# A minibinder against a Sulfolobaceae inosine/xanthosine triphosphatase

A helical tyrosine, able both to stack against side chains and to hydrogen bond, marks the binding site on this inosine/xanthosine triphosphatase from Sulfolobaceae. Around it lie lysines, a leucine-serine loop and a strand bearing isoleucine and proline. All structures here are modelled, and each statement about binding is a prediction drawn from them, not a measurement.

Target sequence: MLTLYLGSLSKLKYEAAQEVLSEYNVKAKVIPYKVDSGVPLTPLQDETYIGAKNRAYALMGEINDENSAYVGLESGLVNRYNTLFEETVCVILYKGKEYVSYSSGIKIPDHIIFAISKGRKHYEILNEIGKEKSVNPKDTWGIYTNFRLTRKIELKEAFRNALINLITDNNLA

Starting binder, 63 residues: MTEKEEIEALVKKLKKEGTNTVAWIVKEDGEEEVLIIDDEGAKYYDLETAIKVLKKKLKEAKK

Folding the sequences together gives this model.
């Protein structure tokens, strides 16, 4: 049985990882572990990958078990096609190799992009919307899509893609 | 004693008894939960249930 250390105490990230592992019939124990990302609360561009990577490497340095996997998940904003998207990056370290992938990107609604352009922090804007609409302010994709998608789906996409690379490379499921 | 203080006290007692049980109070979206990790794995509980679980583990550890 694979032990998978998750570089976050977030219940949402834990659930996303467990659901994907179940969907792909990977027998694994997921252990949340507190680590620092070393990047801003709302990473931009490469900072998202750096945050995910920092989480995974911090786990590996703390645990140092060659038979375990070390997972970093980080969500962030990326400028593409002259607009702003949100995606999640996943880094998995396993047996000395790095497996990197990411979710699809959802375009940030124009009114949020406008508020950011006026100097407001992304999390402040989402907190305001969450309060006004009585919805979870942490569910970014939910807010962007009127809950046609969710933050859990975003996290699952990123983890799934990196896990599939790991499974394929190691013939694990 | 608050529920959070009781959880911290129970975790200290479990450590003193030689168990490898750890617990973290985790706040997500304004709601607090307790992540408990032991040899069986990881699970999230509300504060009240976490106290019951930790008390049971402590009772078993003292046997």
């Amino acid at each position: 049985m694979l032990t998978l250390y998750l570089g976050s105490l977030s219940k949402l990230k834990y659930e996303a990882a467990q659901e994907v592992l179940s969907e792909y019939n990977v027998k694994a124990k997921v252990i949340p572990y507190k680590v620092d990302s070393g990047v801003p609360l709302t990473p931009l561009q490469d900072e998202t990958y750096i945050g995910a990577k920092n989480r995974a490497y911090a786990l590996m340095g703390e645990i140092n078990d060659e038979n375990s996997a070390y997972v970093g998940l980080e969500s962030g904003l990326v400028n593409r096609y002259n607009t702003l998207f949100e995606e999640t990056v996943c880094v998995i370290l396993y047996k000395g190799k790095e497996y990197v992938s990411y979710s699809s990107g959802i375009k940030i609604p124009d009114h949020i992009i406008f508020a950011i352009s006026k100097g407001r922090k992304h999390y402040e804007i989402l907190n305001e919307i969450g309060k006004e609409k009585s919805v979870n302010p942490k569910d970014t994709w939910g807010i962007y899509t009127n809950f046609r998608l969710t933050r859990k789906i975003e996290l699952k996409e990123a983890f799934r893609n990196a896990l599939i690379n790991l499974i394929t490379d190691n013939n694990l499921a | 004693m608050t529920e959070k203080e009781e959880i911290e006290a129970l975790v200290k007692k479990l450590k003193k008894e030689g168990t490898n049980t750890v617990a973290w109070i985790v706040k997500e979206d304004g709601e607090e939960e307790v992540l408990i990790i032991d040899d069986e794995g990881a699970k999230y509980y509300d504060l009240e249930t976490a106290i019951k679980v930790l008390k049971k583990k402590l009772k078993e550890a003292k046997k």

The binder faces the target with three strands. The first meets target L9, S10 and K11, the second spans target K11, L9, P32 and I31, and the third reaches the tyrosine, target Y14. Mutations always refer to the binder. Each variant is built on and compared with the working design, the best so far, which is initially the starting sequence.

## The sheet face and its loops

The first variant combines E28D, E33Y and I37V. Binder E28 hydrogen bonds to target S10 and the K11 backbone, E33 forms a salt bridge with target K11, and I37 rests against target I31 and P32. Versus the working design, the variant is predicted to bind far worse. It has no reliable pose. Removing the acid that pairs with K11 may contribute, but the mutations cannot be judged separately.

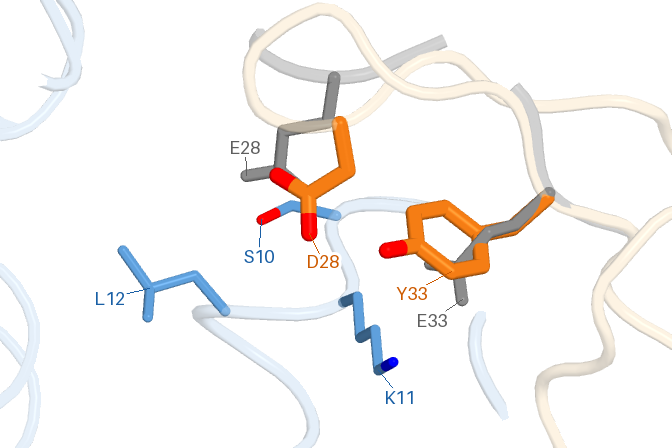
E28D and E33Y overlaid on the earlier pose near target S10, K11 and L12, with old side chains gray, new ones orange and target residues blue. Here and below, any dashes link polar atoms that lie close in one sampled model; the text counts only contacts that most of the models share.

Next come E28Q, G41Y and Y44W. E28 has the bonds just described, and G41 only grazes target K29 and I31. Binder Y44 lies against target K11 and Y14 and hydrogen bonds to the backbone of L9 and S10. This variant is expected to bind much less strongly. Its placement is uncertain, and the lost tyrosine hydroxyl, lost charge and added bulk are all possible causes.

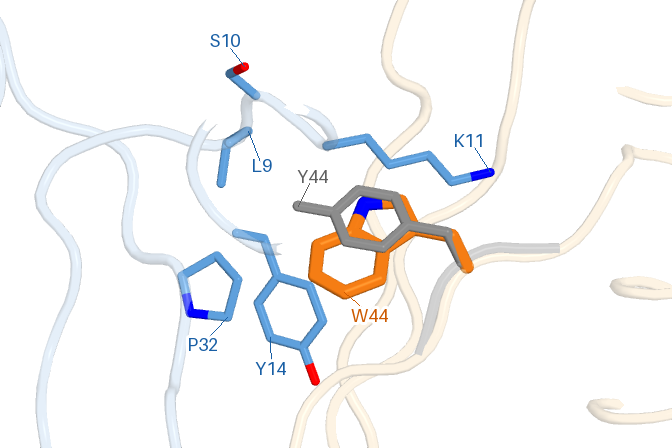
Y44W overlaid on the earlier pose, with target L9, S10, K11, Y14 and P32.

Here T21V is examined, at a loop position with no persistent target contact. Predicted binding is greatly diminished. No dependable pose emerges, and the contacts do not explain why, although the threonine hydroxyl might support the binder's own loop.

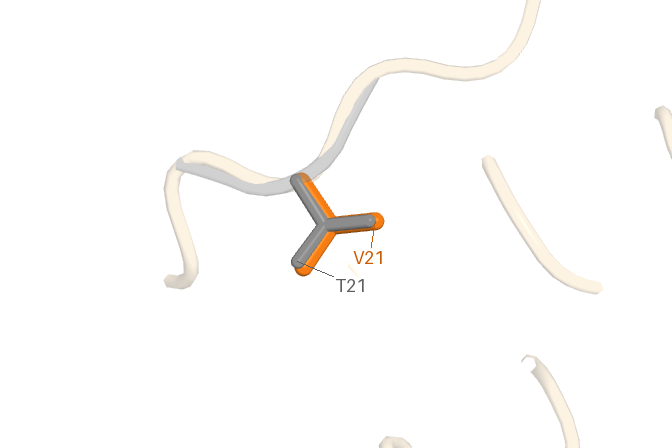
T21V overlaid on the earlier pose, with no target residue near enough to draw.

I37V, D39G and A42G all trim side chains. Binder I37 covers target I31 and P32, and the D39 backbone bonds to target K29. A42 touches target P32 and bonds through its backbone to target Y14. With these changes, modelled binding suffers. The pose is again unresolved; reduced nonpolar surface and the flexibility of the new glycines could both be responsible.

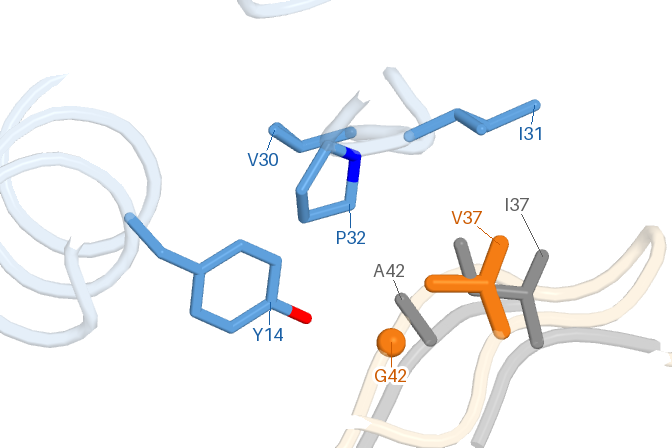
A42G and I37V beside target Y14, V30, I31 and P32.

## The nonpolar surface from L9 to I31

E17L, V22T and W24Q are introduced together. Of the original residues only W24 makes steady contact, lying against target L9. Bearing these substitutions, the binder is predicted to bind more strongly, and it becomes the working design. Q24 still touches L9, while L17 and T22 make no steady contact. Binder Y44 gains target P32, I37 loses it, and E28 gives up its hydrogen bonds. A large aromatic appears unnecessary at position 24, but the contacts do not account for the gain, and no single mutation can be credited.

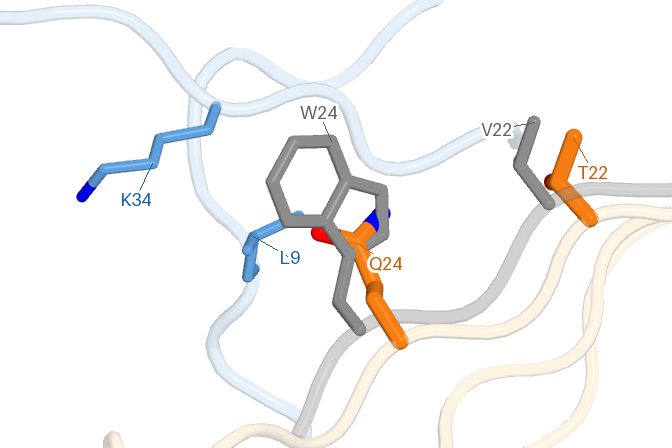
W24Q and V22T with target L9 and K34.

I37K replaces an isoleucine that now touches only target I31. Compared with the working design, the variant is predicted to bind better and is carried forward. K37 lies along target I31 and P32 and hydrogen bonds to the P32 backbone, while binder A42 shifts from P32 to I31. Lysine likely suits this exposed strand because its hydrocarbon stem covers nonpolar side chains while its amine can reach a backbone carbonyl.

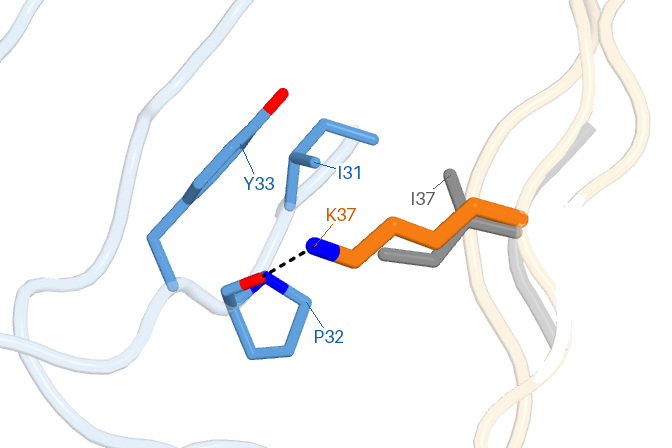
I37K beside target I31, P32 and Y33.

A42E alters the alanine that contacts target I31 and bonds through its backbone to target Y14. The variant is expected to bind far less strongly. E42 only brushes Y14 and the strand from K29 to P32, and the backbone bond disappears. Binder K37 loses target I31 and Y44 loses target P32, despite new contacts at binder E28 and D29. A long, charged side chain seems to fit poorly in this close, largely nonpolar space.

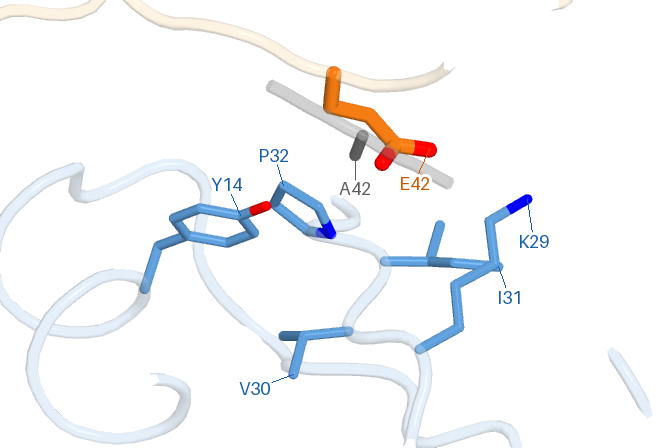
A42E among target Y14, K29, V30, I31 and P32.

## The S10 loop and the K29 edge

E28D is now examined alone, shortening a glutamate that at this stage simply leans on target S10. Predicted binding is essentially unaffected, and the working design keeps E28. D28 sits at the fringe of target S10, K11 and K138. With no steady hydrogen bond to lose, a shorter acid may serve about as well in this background.

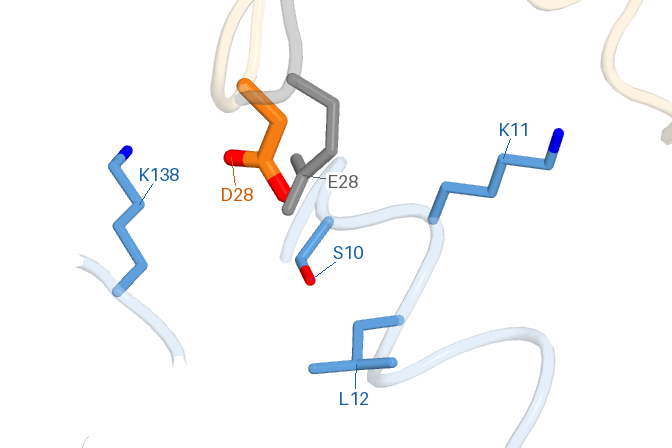
E28D near target S10, K11, L12 and K138.

D39I, E40A and G41I remodel the turn into the binder's third strand. All three original residues now only skim target K29, and G41 also skims I31. In this case, computed binding suffers heavily. No trustworthy pose is found. The variant removes acids near a target lysine and puts a branched residue in place of a turn glycine, either of which could be costly.

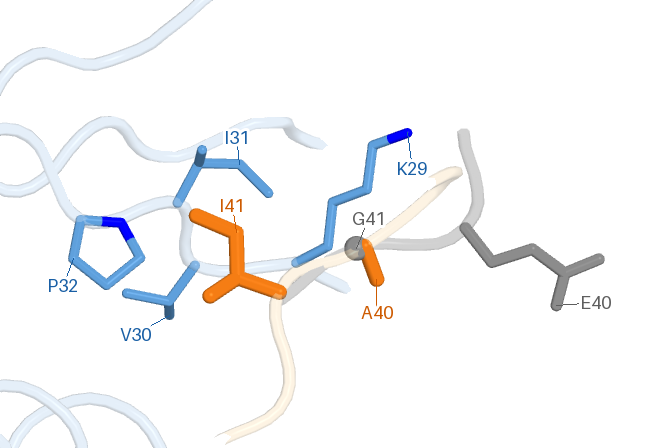
G41I and E40A overlaid on the earlier pose, beside target K29, V30, I31 and P32.

A42S adds a hydroxyl to the alanine that meets target Y14 and I31. With this substitution, the binder is expected to bind much less strongly. S42 retains the backbone bond to Y14 but loses I31, while binder D29 gains contact with target K138. The backbone bond is apparently not enough, and a polar group may be unwelcome where the methyl sat.

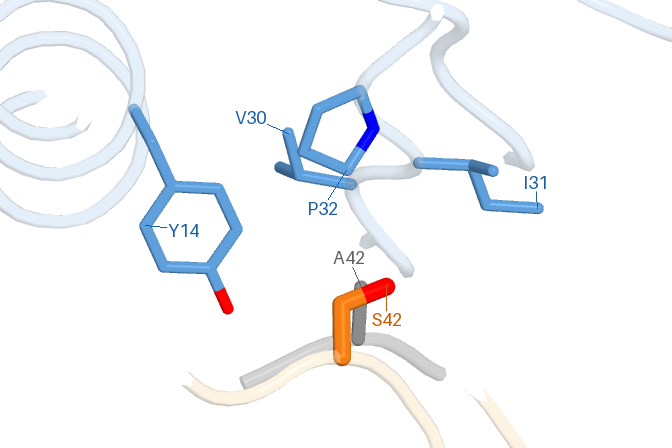
A42S with target Y14, V30, I31 and P32.

E28L exchanges the glutamate beside target S10 for a nonpolar residue. Versus the working design, predicted binding is far worse. L28 moves against target K11, and binder D29 forms a salt bridge with target K138. Since aspartate is tolerated here, the likely issue is chemistry more than length: leucine cannot accept hydrogen bonds from the serine or nearby backbone amides.

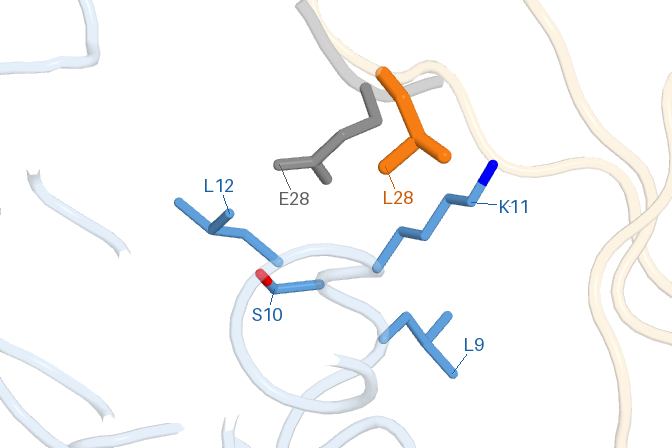
E28L beside target L9, S10, K11 and L12.

## The helix bearing K11 and Y14

E33D shortens the acid that lies against target K11 and forms a salt bridge with it. The variant is predicted to bind more strongly, and it becomes the working design. D33 preserves both interactions. Binder E28 now hydrogen bonds to target S10 and to the backbone of K11 and L12. The shorter acid may let the binder settle so that E28 can reach the start of the helix, where exposed amides favor a carboxylate.

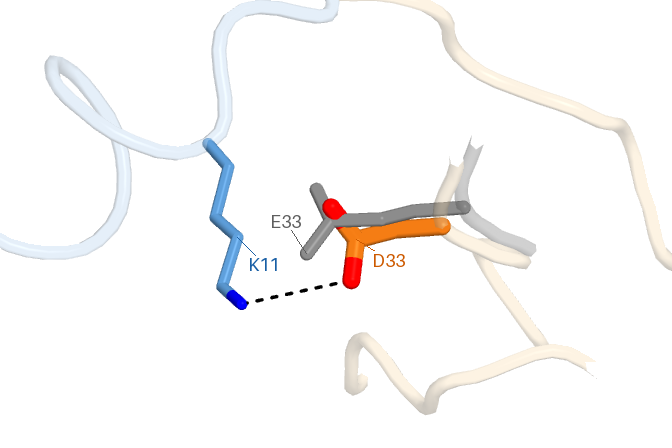
E33D beside target K11.

A42S is examined again, now alongside D33, with the alanine still contacting target Y14 and I31. Modelled binding is diminished, though less severely than before. Serine once more keeps the backbone bond and loses I31. The repeat supports a preference for a nonpolar side chain here.

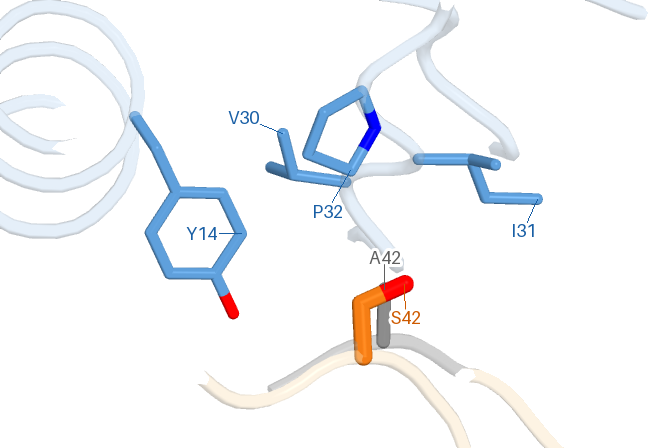
A42S in the D33 background, with target Y14, V30, I31 and P32.

G41L adds a side chain where glycine lies just within reach of target K29 and I31. Predicted binding suffers. L41 finds no lasting contact, and binder K37 loses target I31, although binder E40 gains a salt bridge with target K29. Glycine may permit a backbone shape that leucine disfavors, consistent with the earlier variants containing G41Y and G41I.

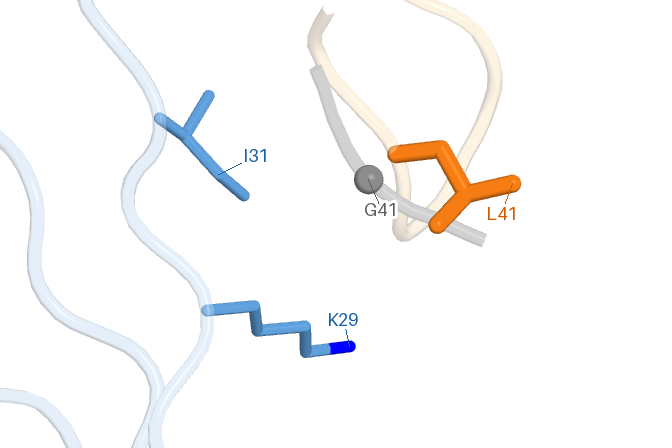
G41L near target K29 and I31.

A42I enlarges the alanine next to target Y14 and I31 while keeping it nonpolar. Bearing this substitution, the binder is computed to bind less strongly. I42 presses against target Y14 and P32 but loses I31 and the backbone bond. Binder Q24 leaves target L9, and E28 rearranges its hydrogen bonds toward target S8 and the S10 backbone. The extra bulk likely displaces the sheet, suggesting that position 42 must be small as well as nonpolar.

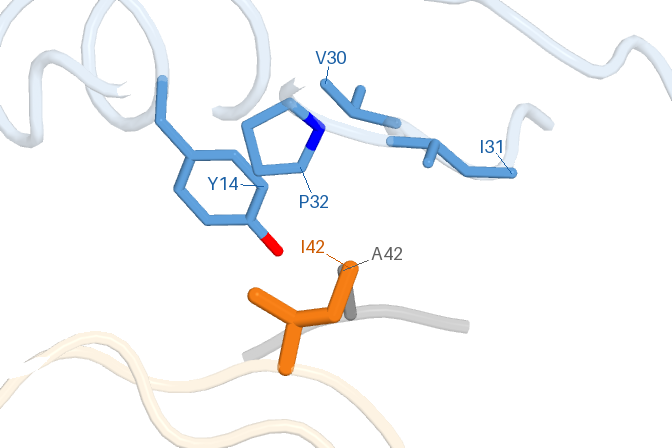
A42I among target Y14, V30, I31 and P32.

## Contacts at L9, P32 and N136

V26I slightly enlarges a valine that contacts target L9. Relative to the working design, it is predicted to bind about equally well, and V26 is retained. I26 still meets L9, but binder Q24 no longer does. The added carbon may merely redistribute contact with the same leucine.

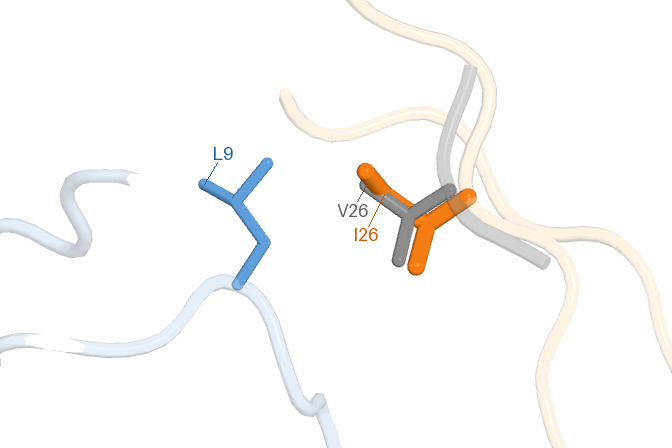
V26I beside target L9.

K37T shortens the lysine that covers target I31 and P32 and bonds to the P32 backbone. The variant is expected to bind far less strongly. T37 scarcely reaches I31 and loses P32 entirely. Binder Q24 also loses target L9, and E28 its bond to the target L12 backbone. Threonine has a hydrogen bond donor but apparently lacks the reach, which fits the earlier advantage of lysine over isoleucine.

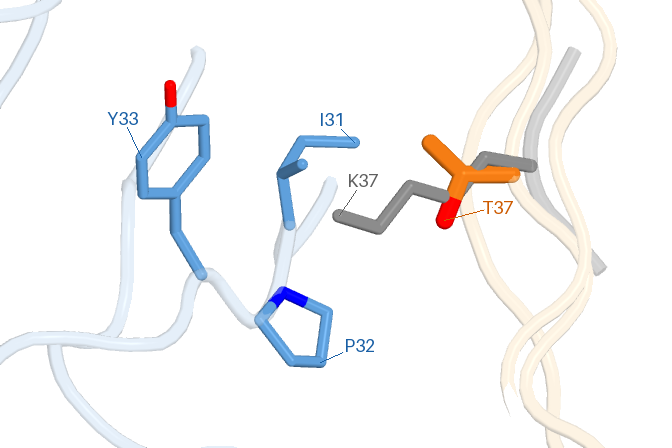
K37T with target I31, P32 and Y33.

Here D29E, L35V and A42V are examined together. Binder D29 hydrogen bonds to target N136 and touches K138, L35 rests on target P32, and A42 meets target Y14 and I31. Expected binding is greatly diminished. E29 bonds to N136, touches target L12 and forms a salt bridge with target R151, but V35 makes only glancing contact with target L9 and P32. V42, like isoleucine, meets Y14 and P32 without the backbone bond. Binder Y44 gains target S10, while E28 loses its bonds to the target backbone and D33 its close contact with K11. The new peripheral contacts seem not to offset these central losses, though the effects of the individual mutations cannot be separated.

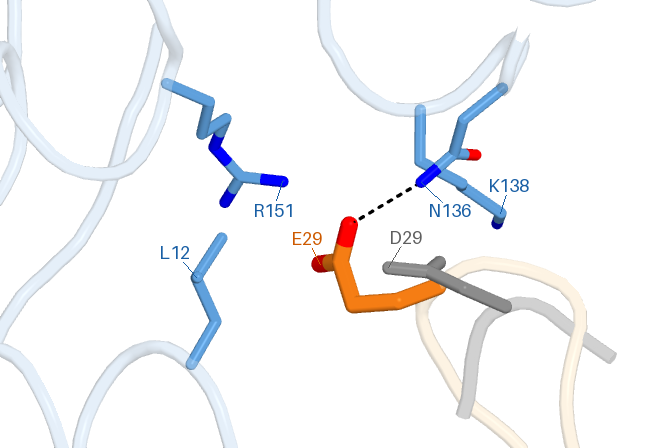
D29E with target L12, N136, K138 and R151.

## The complete interface

The best design carries E17L, V22T, W24Q, E33D and I37K. It is predicted to bind far better than the starting sequence, with a confidently modelled interface.

Final sequence: MTEKEEIEALVKKLKKLGTNTTAQIVKEDGEEDVLIKDDEGAKYYDLETAIKVLKKKLKEAKK

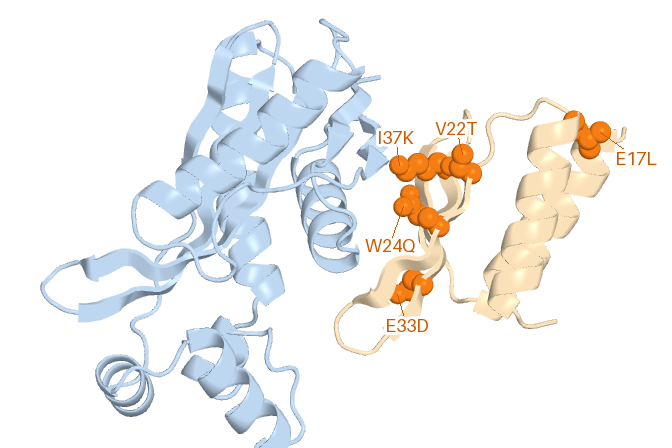
The final complex, with the target pale blue, the binder pale orange and side chains that differ from the start as orange spheres.

The predictions favor acids facing the start of the target helix: a short aspartate at binder position 33 for K11, and a carboxylate at 28 for S10 and the neighboring backbone amides. Along the target strand, they favor a long side chain with a terminal donor, lysine at 37, to cover I31 and P32 and bond to the backbone. At position 42 they favor alanine, which touches target I31 while its backbone bonds to Y14.

In the models, target L9 accepts valine or isoleucine at binder position 26 and needs no aromatic at 24. Binder Y44 spans target L9, K11, Y14 and P32, L35 covers P32, and D29 meets N136 and K138, although none of these three is varied alone.

The models disfavor polar or larger residues at 42, bulk in place of G41, leucine at 28, a short side chain at 37 and, for reasons the contacts do not reveal, valine in place of T21. New salt bridges at the rim do not rescue predicted binding in these variants, so the central fit against target S10, K11, Y14, I31 and P32 takes priority.